The starting design is a 76-residue helical minibinder aimed at a PH domain of Pleckstrin homology domain protein opy1, from Schizosaccharomyces pombe.

Starting design: RERVSRRTIARAAAALRQGFAELAGVRSRRGRYRVKRRYAARAAAILRQGAREQPGRAHVYRNLEDYVVWLMFNLA

Target: KVLMQGTIHWLHGNLHRWSKCWAVVRGYGMTIYNTNREYKPVKVIPIADIQDVAEINVPESSHKYFFTVITQNKPIEFRVDNEDSLILWVAALKTSID

Backbone model:
Amino acid sequence: KVLMQGTIHWLHGNLHRWSKCWAVVRGYGMTIYNTNREYKPVKVIPIADIQDVAEINVPESSHKYFFTVITQNKPIEFRVDNEDSLILWVAALKTSID
Amino acid sequence: RERVSRRTIARAAAALRQGFAELAGVRSRRGRYRVKRRYAARAAAILRQGAREQPGRAHVYRNLEDYVVWLMFNLA
């Protein structure tokens, strides 16, 4: 069951380039695709690898909000366009964890 | 299954947010560097304490420590 999905941005690679993605949160984890066709995952983050989700960075503007998925490895940073979206993504990820 | 402390994460994030707020009033490069260094160090110390309290998750806290330091100097 999809807990949350949509077009968001993430920092992948060496934390210096924001990339647009289609992200999907389910009970078994979070999957990142290039497009909403969900053809081939770019990244799979299994729920077992997720330690927490947190709001660490501050919003840059009324249109740039951030959440961090804290994993067994390196944290992954995500960006969304509004506060309501941020709340939904964080809640979905916390539900998946719990 | 042991997970990192949400309280510790929140405390580290709050330290960074305080640093970001102080930067709004500082225009000089030297002053901004001092604020960034101070609050990055504070956030890092909180995470190091978390690592001491949860040795089985020290690597997660260490990776997060590196991240918050990077964030303060590169995205703030």
């Amino acid at each position: 069951k999809v807990l949350m999905q949509g077009t968001i941005h993430w920092l992948h690679g060496n934390l210096h380039r924001w990339s647009k993605c289609w992200a999907v949160v389910r009970g078994y984890g979070m999957t990142i695709y290039n497009t909403n066709r969900e053809y081939k995952p770019v990244k799979v983050i299994p729920i077992a690898d997720i330690q927490d989700v947190a709001e660490i960075n501050v919003p840059e503007s009324s249109h740039k909000y951030f959440f961090t998925v804290i994993t067994q490895n390196k944290p992954i940073e995500f960006r969304v366009d509004n506060e309501d979206s941020l709340i939904l993504w964080v809640a979905a990820l916390k539900t998946s964890i719990d | 299954r042991e997970r990192v402390s949400r309280r510790t994460i929140a405390r580290a994030a709050a330290a960074l947010r305080q640093g970001f707020a102080e930067l709004a009033g500082v225009r000089s490069r030297r002053g901004r560097y001092r604020v960034k260094r101070r609050y990055a160090a504070r956030a890092a110390a909180i995470l190091r304490q978390g690592a001491r309290e949860q040795p089985g998750r020290a690597h997660v806290y260490r990776n997060l420590e590196d991240y918050v330091v990077w964030l303060m100097f590169n995205l703030a």

The binder rests its first and third helices on the target's strands and neighbouring loops. Its Ile9 and Leu64 meet at target Ile70, while its Ala13, Phe20 and Leu71 cover the target's stretch from Ile56 to Val58. The binder's N-terminal loop runs past target Gln51, and its Tyr67 and Trp70 reach target Glu77 and Leu11, respectively.

Every structure here, and every verdict on whether binding improves, suffers or holds, is computed rather than measured. Each trial makes one mutation in the best design so far.

Trial 1 is V4H, in the binder's N-terminal loop, where Val4 leans on target Gln51 and hydrogen-bonds to it through its backbone. The variant comes out far behind in the prediction. It can no longer be placed reliably on the target, so there are no new contacts to read. A likely explanation is that the bulkier imidazole ring fits poorly where the backbone has to lie close to the target. Val4 stays.

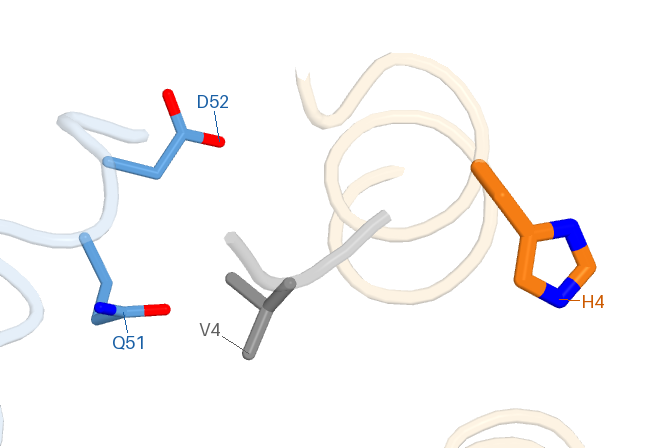
V4H beside target Gln51 and Asp52, with the variant laid onto the earlier pose; in close-ups the old side chain is gray, the new one orange and target residues blue. In every panel, a dashed line is a polar contact in that particular model; a bond that most other predictions lack is treated as absent in the text.

Trial 2, H59F, moves to helix 3, where the binder's His59 makes a hydrogen bond to the backbone of target Gln72. The prediction puts this variant behind. Phe59 lies against target Asn73 and Lys74, and the binder shifts, gaining some contacts but losing its hold on target Ile97 and its salt bridge to target Asp98. Phenylalanine offers a ring without hydrogen-bonding nitrogens, so the missing bond may have helped set the binder's position. The histidine is kept.

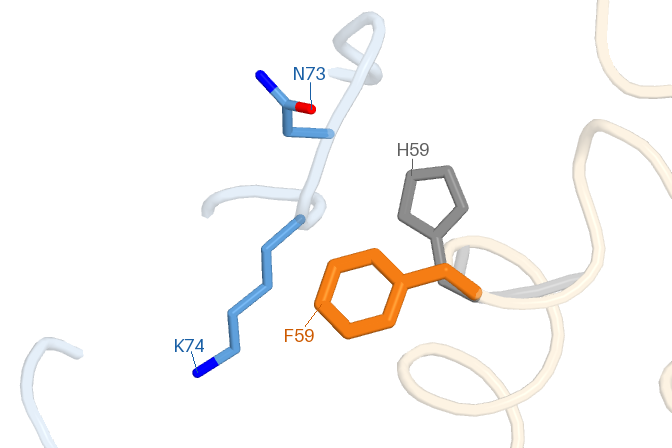
H59F with target Asn73 and Lys74, the old binder laid onto the new pose.

In trial 3, V60N replaces a helix 3 valine that nestles against target Gln51 and Gln72. It lands far behind in the prediction, and no trustworthy bound arrangement emerges. Glutamines have polar tips but nonpolar stems, and valine probably suits those stems better than an amide does. Asparagine is also a poor helix former. The starting design still leads.

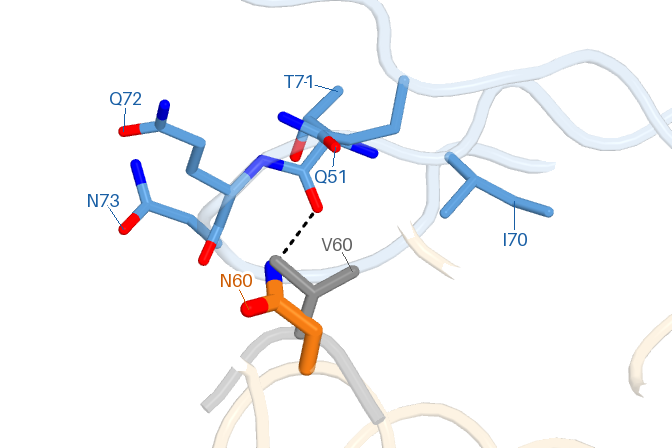
V60N among target Gln51, Ile70, Thr71, Gln72 and Asn73.

Trial 4 makes A76V at the binder's C-terminus, a loop position with no lasting contact with the target. This one comes out ahead in the prediction. Val76 finds no regular partner either, and the binder's Tyr67 loses touch with target Leu15, so the contacts do not explain the gain. The A76V variant becomes the best design so far.

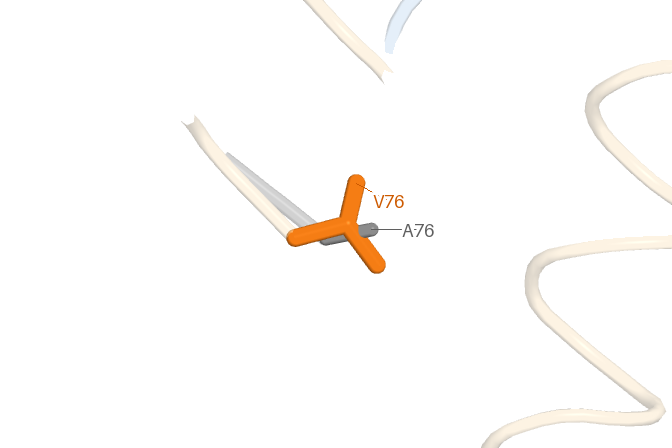
A76V, with no target residue near enough to draw.

Trial 5 is I9L in helix 1, where the binder's Ile9 sits against target Ile70. The variant falls far behind in the prediction. Leu9 still reaches target Ile70 and adds target Asp52, and the binder's Leu75 picks up target Val58 and Phe66. However, binder Arg3, Val4 and Arg6 all lose packing contacts. Moving the side chain's branch point outward by one carbon may be enough to unseat the N-terminal segment. Ile9 remains.

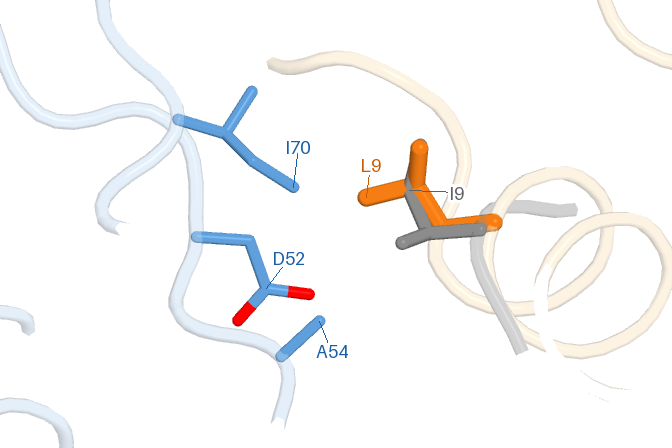
I9L next to target Asp52, Ala54 and Ile70.

Trial 6, L64Y, changes the helix 3 leucine that lies against target Ile70 and Pro75. In the prediction it trails by a wide margin, leaving the binder's placement uncertain. Tyrosine's long, rigid ring and polar hydroxyl are probably a poor match for a snug nonpolar spot. The mutation is dropped.

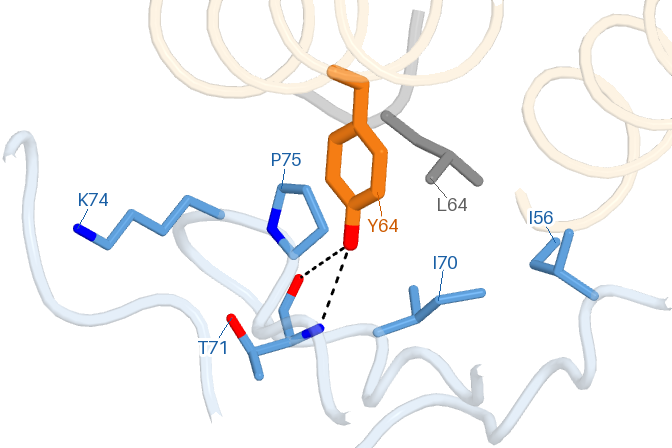
L64Y with target Ile56, Ile70, Thr71, Lys74 and Pro75.

Trial 7 brings Y67H, one turn further along helix 3. The binder's Tyr67 touches target Pro75 and Glu77 and hydrogen-bonds to the latter. The prediction places the variant ahead. His67 keeps both the proline contact and the hydrogen bond, while binder Leu71 now reaches target Glu77 and binder Leu75 meets target Val58. Helix 1 trades some contacts, with its Phe20 taking over from Ala13 at target Ile56. A shorter side chain that makes the same bond may let its neighbours settle closer. Y67H joins A76V in the best design so far.

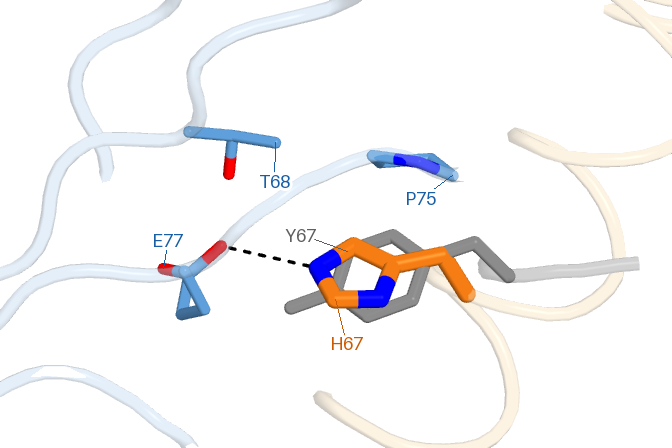
Y67H near target Thr68, Pro75 and Glu77.

In trial 8, L16I alters a helix 1 leucine that only grazes target Ile56. The two designs come out about level in the prediction. Ile16 makes fuller contact with that residue, and binder Ala13 and Arg17 gain contacts too, but binder Phe20 loses target Ile56 and binder Leu75 leaves target Val58 and Phe66. The gains and losses plausibly cancel, and Leu16 stays.

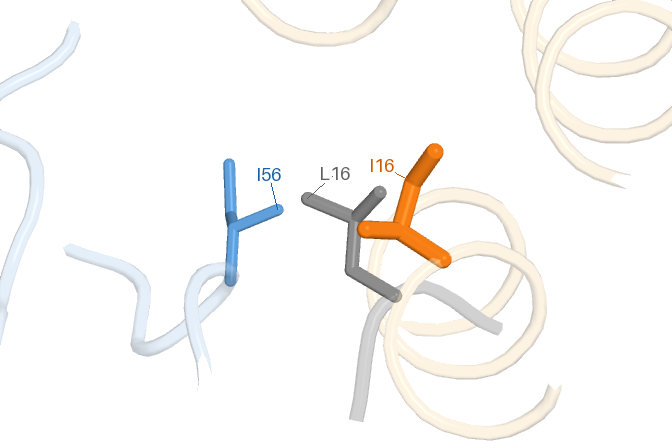
L16I beside target Ile56.

Trial 9 returns to the binder's Val60, against target Gln51 and Gln72, with V60I. The predicted result is roughly a tie. Ile60 touches the same two glutamines. Together with the asparagine variant, this suggests that the position needs nonpolar character and has room for an extra carbon, without profiting from it. Valine is retained.

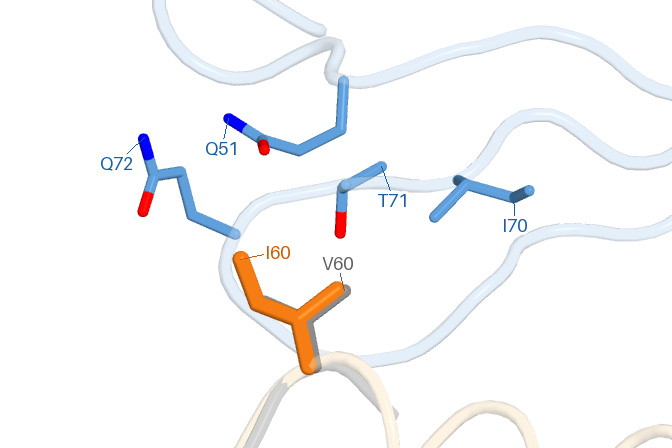
V60I among target Gln51, Ile70, Thr71 and Gln72.

Trial 10 is R17N in helix 1, where the binder's Arg17 hydrogen-bonds to the backbone of target Glu55. The variant moves ahead in the prediction. Asn17 bonds to the backbone of both target Glu55 and Asn57, while binder Ile9 gains target Asp52 and binder Phe20 regains target Asn57. An amide can both donate and accept hydrogen bonds, which suits the exposed backbone of a strand, and a short side chain has less freedom to lose on binding. Either may contribute. The best design so far now carries A76V, Y67H and R17N.

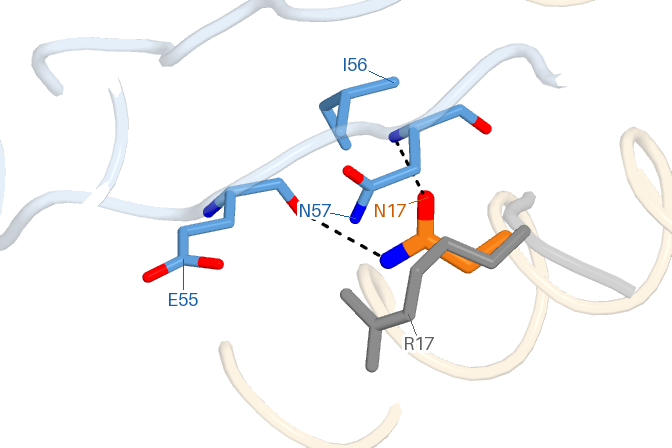
R17N alongside target Glu55, Ile56 and Asn57.

Next door, trial 11 makes Q18E at a helix 1 glutamine that has no consistent partner on the target. The prediction hardly separates the two designs. Glu18 also stays clear of the interface, which is presumably why the added charge matters so little. The mutation is not carried forward.

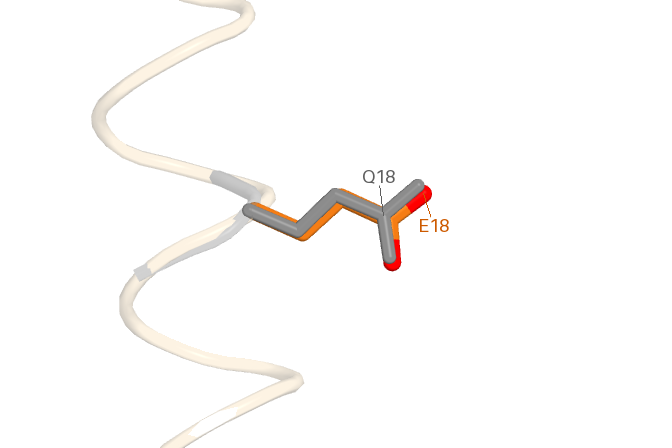
Q18E, with no target residue within drawing distance.

Trial 12, V4A, revisits the loop valine that meets target Gln51 through both packing and a backbone hydrogen bond. It finishes about even in the prediction. Ala4 gives up the packing but keeps the bond, and binder Val60 gains contact with target Gln51. Since alanine is tolerated and histidine is not, the position seems to depend on its backbone and on a side chain small enough to stay out of the way. Val4 is kept.

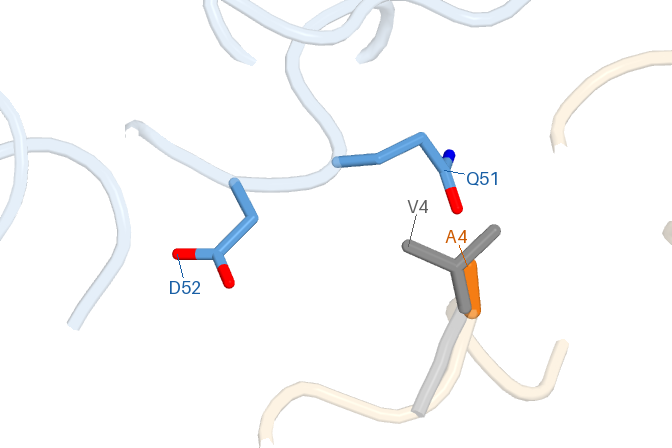
V4A beside target Gln51 and Asp52.

In trial 13, F20Y adds a hydroxyl to the helix 1 ring that covers target Ile56, Asn57 and Val58. The variant comes out neither ahead nor behind in the prediction. Tyr20 loses the asparagine but holds both nonpolar partners, so the ring's contact with those two is probably what counts. The design keeps Phe20.

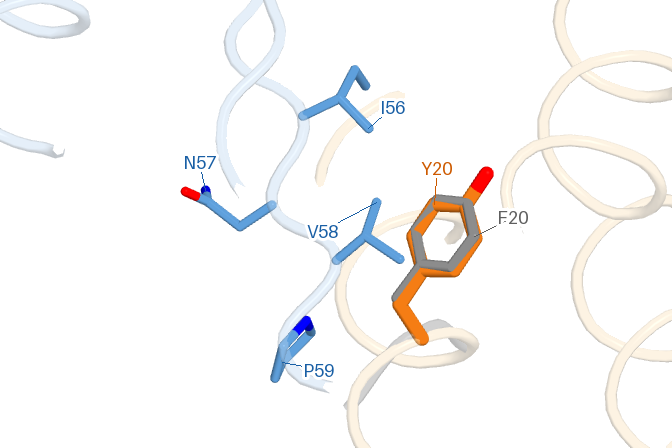
F20Y with target Ile56, Asn57, Val58 and Pro59.

Trial 14 is L64Q, again at the helix 3 leucine that contacts target Ile70 and Pro75. The prediction leaves it far behind, without a dependable model of the complex. Glutamine is close to leucine in size, so bulk alone is unlikely to explain this position's sensitivity. With tyrosine also disfavored, the spot appears to need both moderate size and a nonpolar surface. Leu64 stays.

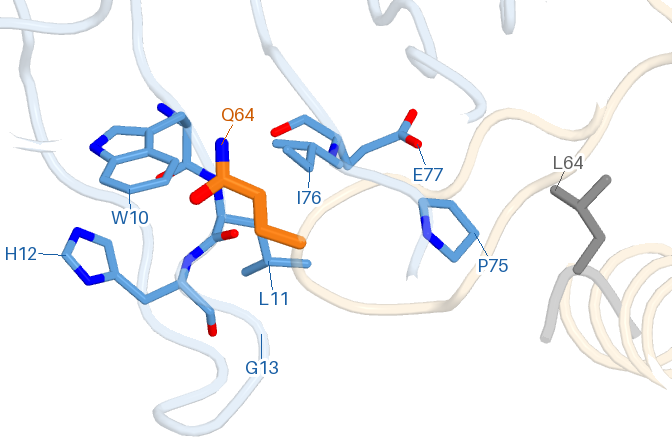
L64Q laid onto the earlier design's pose, with target residues including Leu11, Pro75, Ile76 and Glu77.

Trial 15 makes W70F in helix 3. The binder's Trp70 rests on target Leu11 and His16 and hydrogen-bonds to the histidine. The variant keeps pace in the prediction. Phe70 retains only the leucine contact, while binder Val60 gains target Gln51. The interaction with target His16 therefore looks dispensable, at least while an aromatic ring still covers the leucine. Trp70 remains in place.

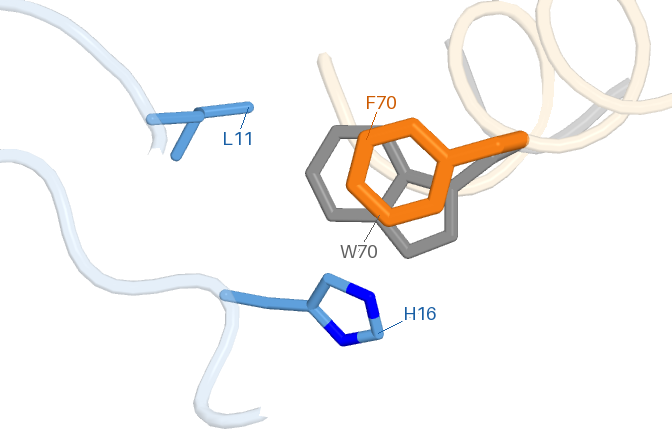
W70F next to target Leu11 and His16.

Trial 16, V76T, changes the binder's terminal valine, which in the best design so far touches target Glu60. The outcome is close to a draw in the prediction. Thr76 only brushes target Val58 and Glu60. Threonine has nearly valine's shape, and a hydroxyl at the end of the chain can probably stay in water at little cost. Val76 is retained.

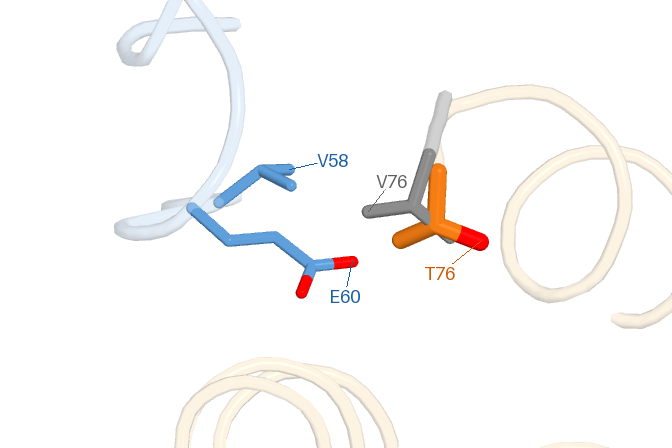
V76T near target Val58 and Glu60.

Trial 17 is R3Q in the N-terminal loop. The binder's Arg3 hydrogen-bonds to the backbone of target Ile50 and lies along target Gln51 and Ile97. The prediction ranks the two designs about equally. Gln3 bonds to target Gln51 instead, binder Arg6 gains contact with target Asp52, and binder His59 loses its bond to target Gln72. The loop seems able to attach in more than one way, and the histidine's bond appears not to be essential in this setting. Arg3 stays.

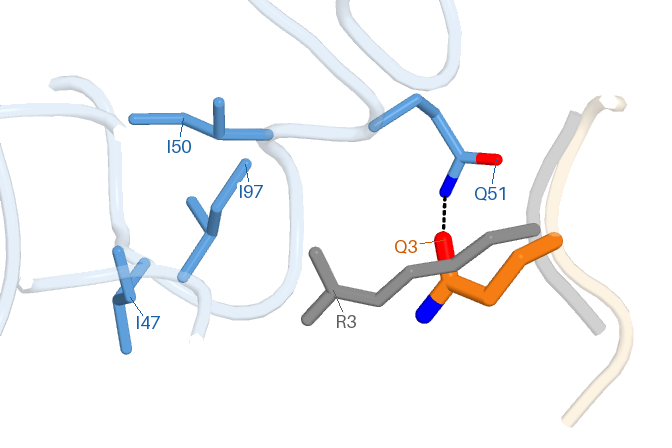
R3Q with target Ile47, Ile50, Gln51 and Ile97.

In trial 18, R6E reverses a charge in helix 1. The binder's Arg6 forms salt bridges in the starting design, but by now it only skims target Asp52. The variant holds about level in the prediction. Glu6 is just as loosely engaged, while binder Asn17 and Leu71 add packing against target Asn57 and Ile56, respectively. Two acids might be expected to repel, but water may screen so glancing an encounter. The arginine is kept.

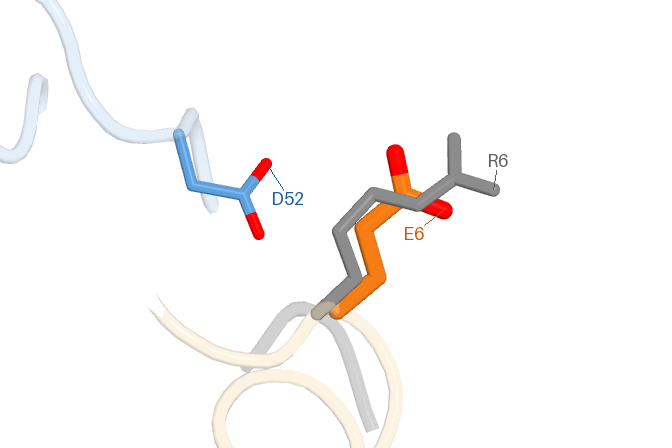
R6E beside target Asp52.

Trial 19, A21E, replaces a helix 1 alanine in marginal contact with target Pro59. Its standing in the prediction is essentially unchanged. Glu21 makes the same faint contact, probably because a longer side chain at the rim can point into solvent. Ala21 stays.

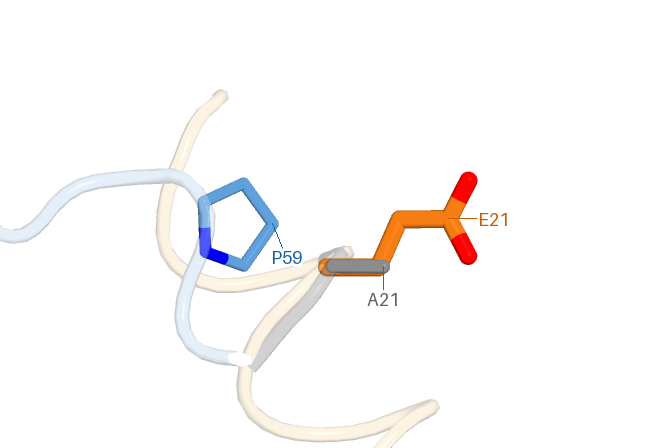
A21E near target Pro59.

The best design overall combines R17N, Y67H and A76V. It comes out far ahead of the starting design in the prediction, and its interface is modelled with confidence.

Final design: RERVSRRTIARAAAALNQGFAELAGVRSRRGRYRVKRRYAARAAAILRQGAREQPGRAHVYRNLEDHVVWLMFNLV

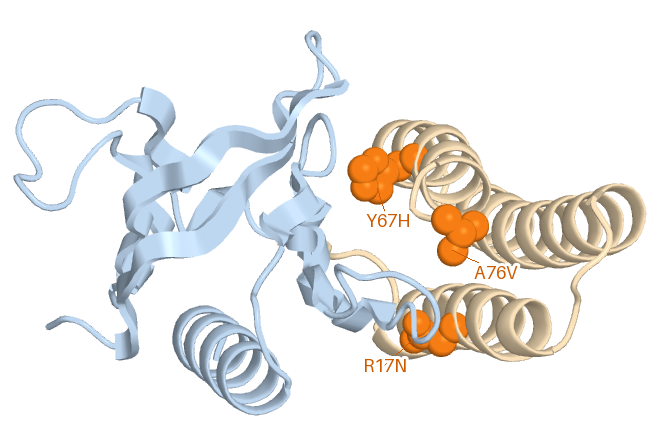
The final complex, with the target pale blue, the binder pale orange and the side chains that differ from the start as orange spheres.

For this target, the predictions favor a closely fitted aliphatic centre around target Ile70, Pro75 and Gln72. In the binder, that means isoleucine at position 9, leucine at 64, and valine or isoleucine at 60. Aromatic rings flank this centre with more latitude: phenylalanine or tyrosine at binder position 20 over target Ile56 and Val58, and tryptophan or phenylalanine at binder position 70 over target Leu11.

The favored polar contacts come from compact side chains. Binder Asn17 pairs with the target backbone at Glu55 and Asn57, binder His67 bonds to target Glu77, and histidine is preferred to phenylalanine at binder position 59, beside target Gln72. Binder position 4 does best with a small residue whose backbone can reach target Gln51. At the binder's C-terminus, valine ranks above alanine for reasons the contacts leave open, and threonine does about as well as valine.

Binder positions 3, 6, 16, 18 and 21 each tolerate the one substitution tried, with no predicted gain. What the predictions warn against most is bulk at position 4, a polar amide at 60 or 64, a large ring at 64, and even the seemingly mild exchange of isoleucine for leucine at 9.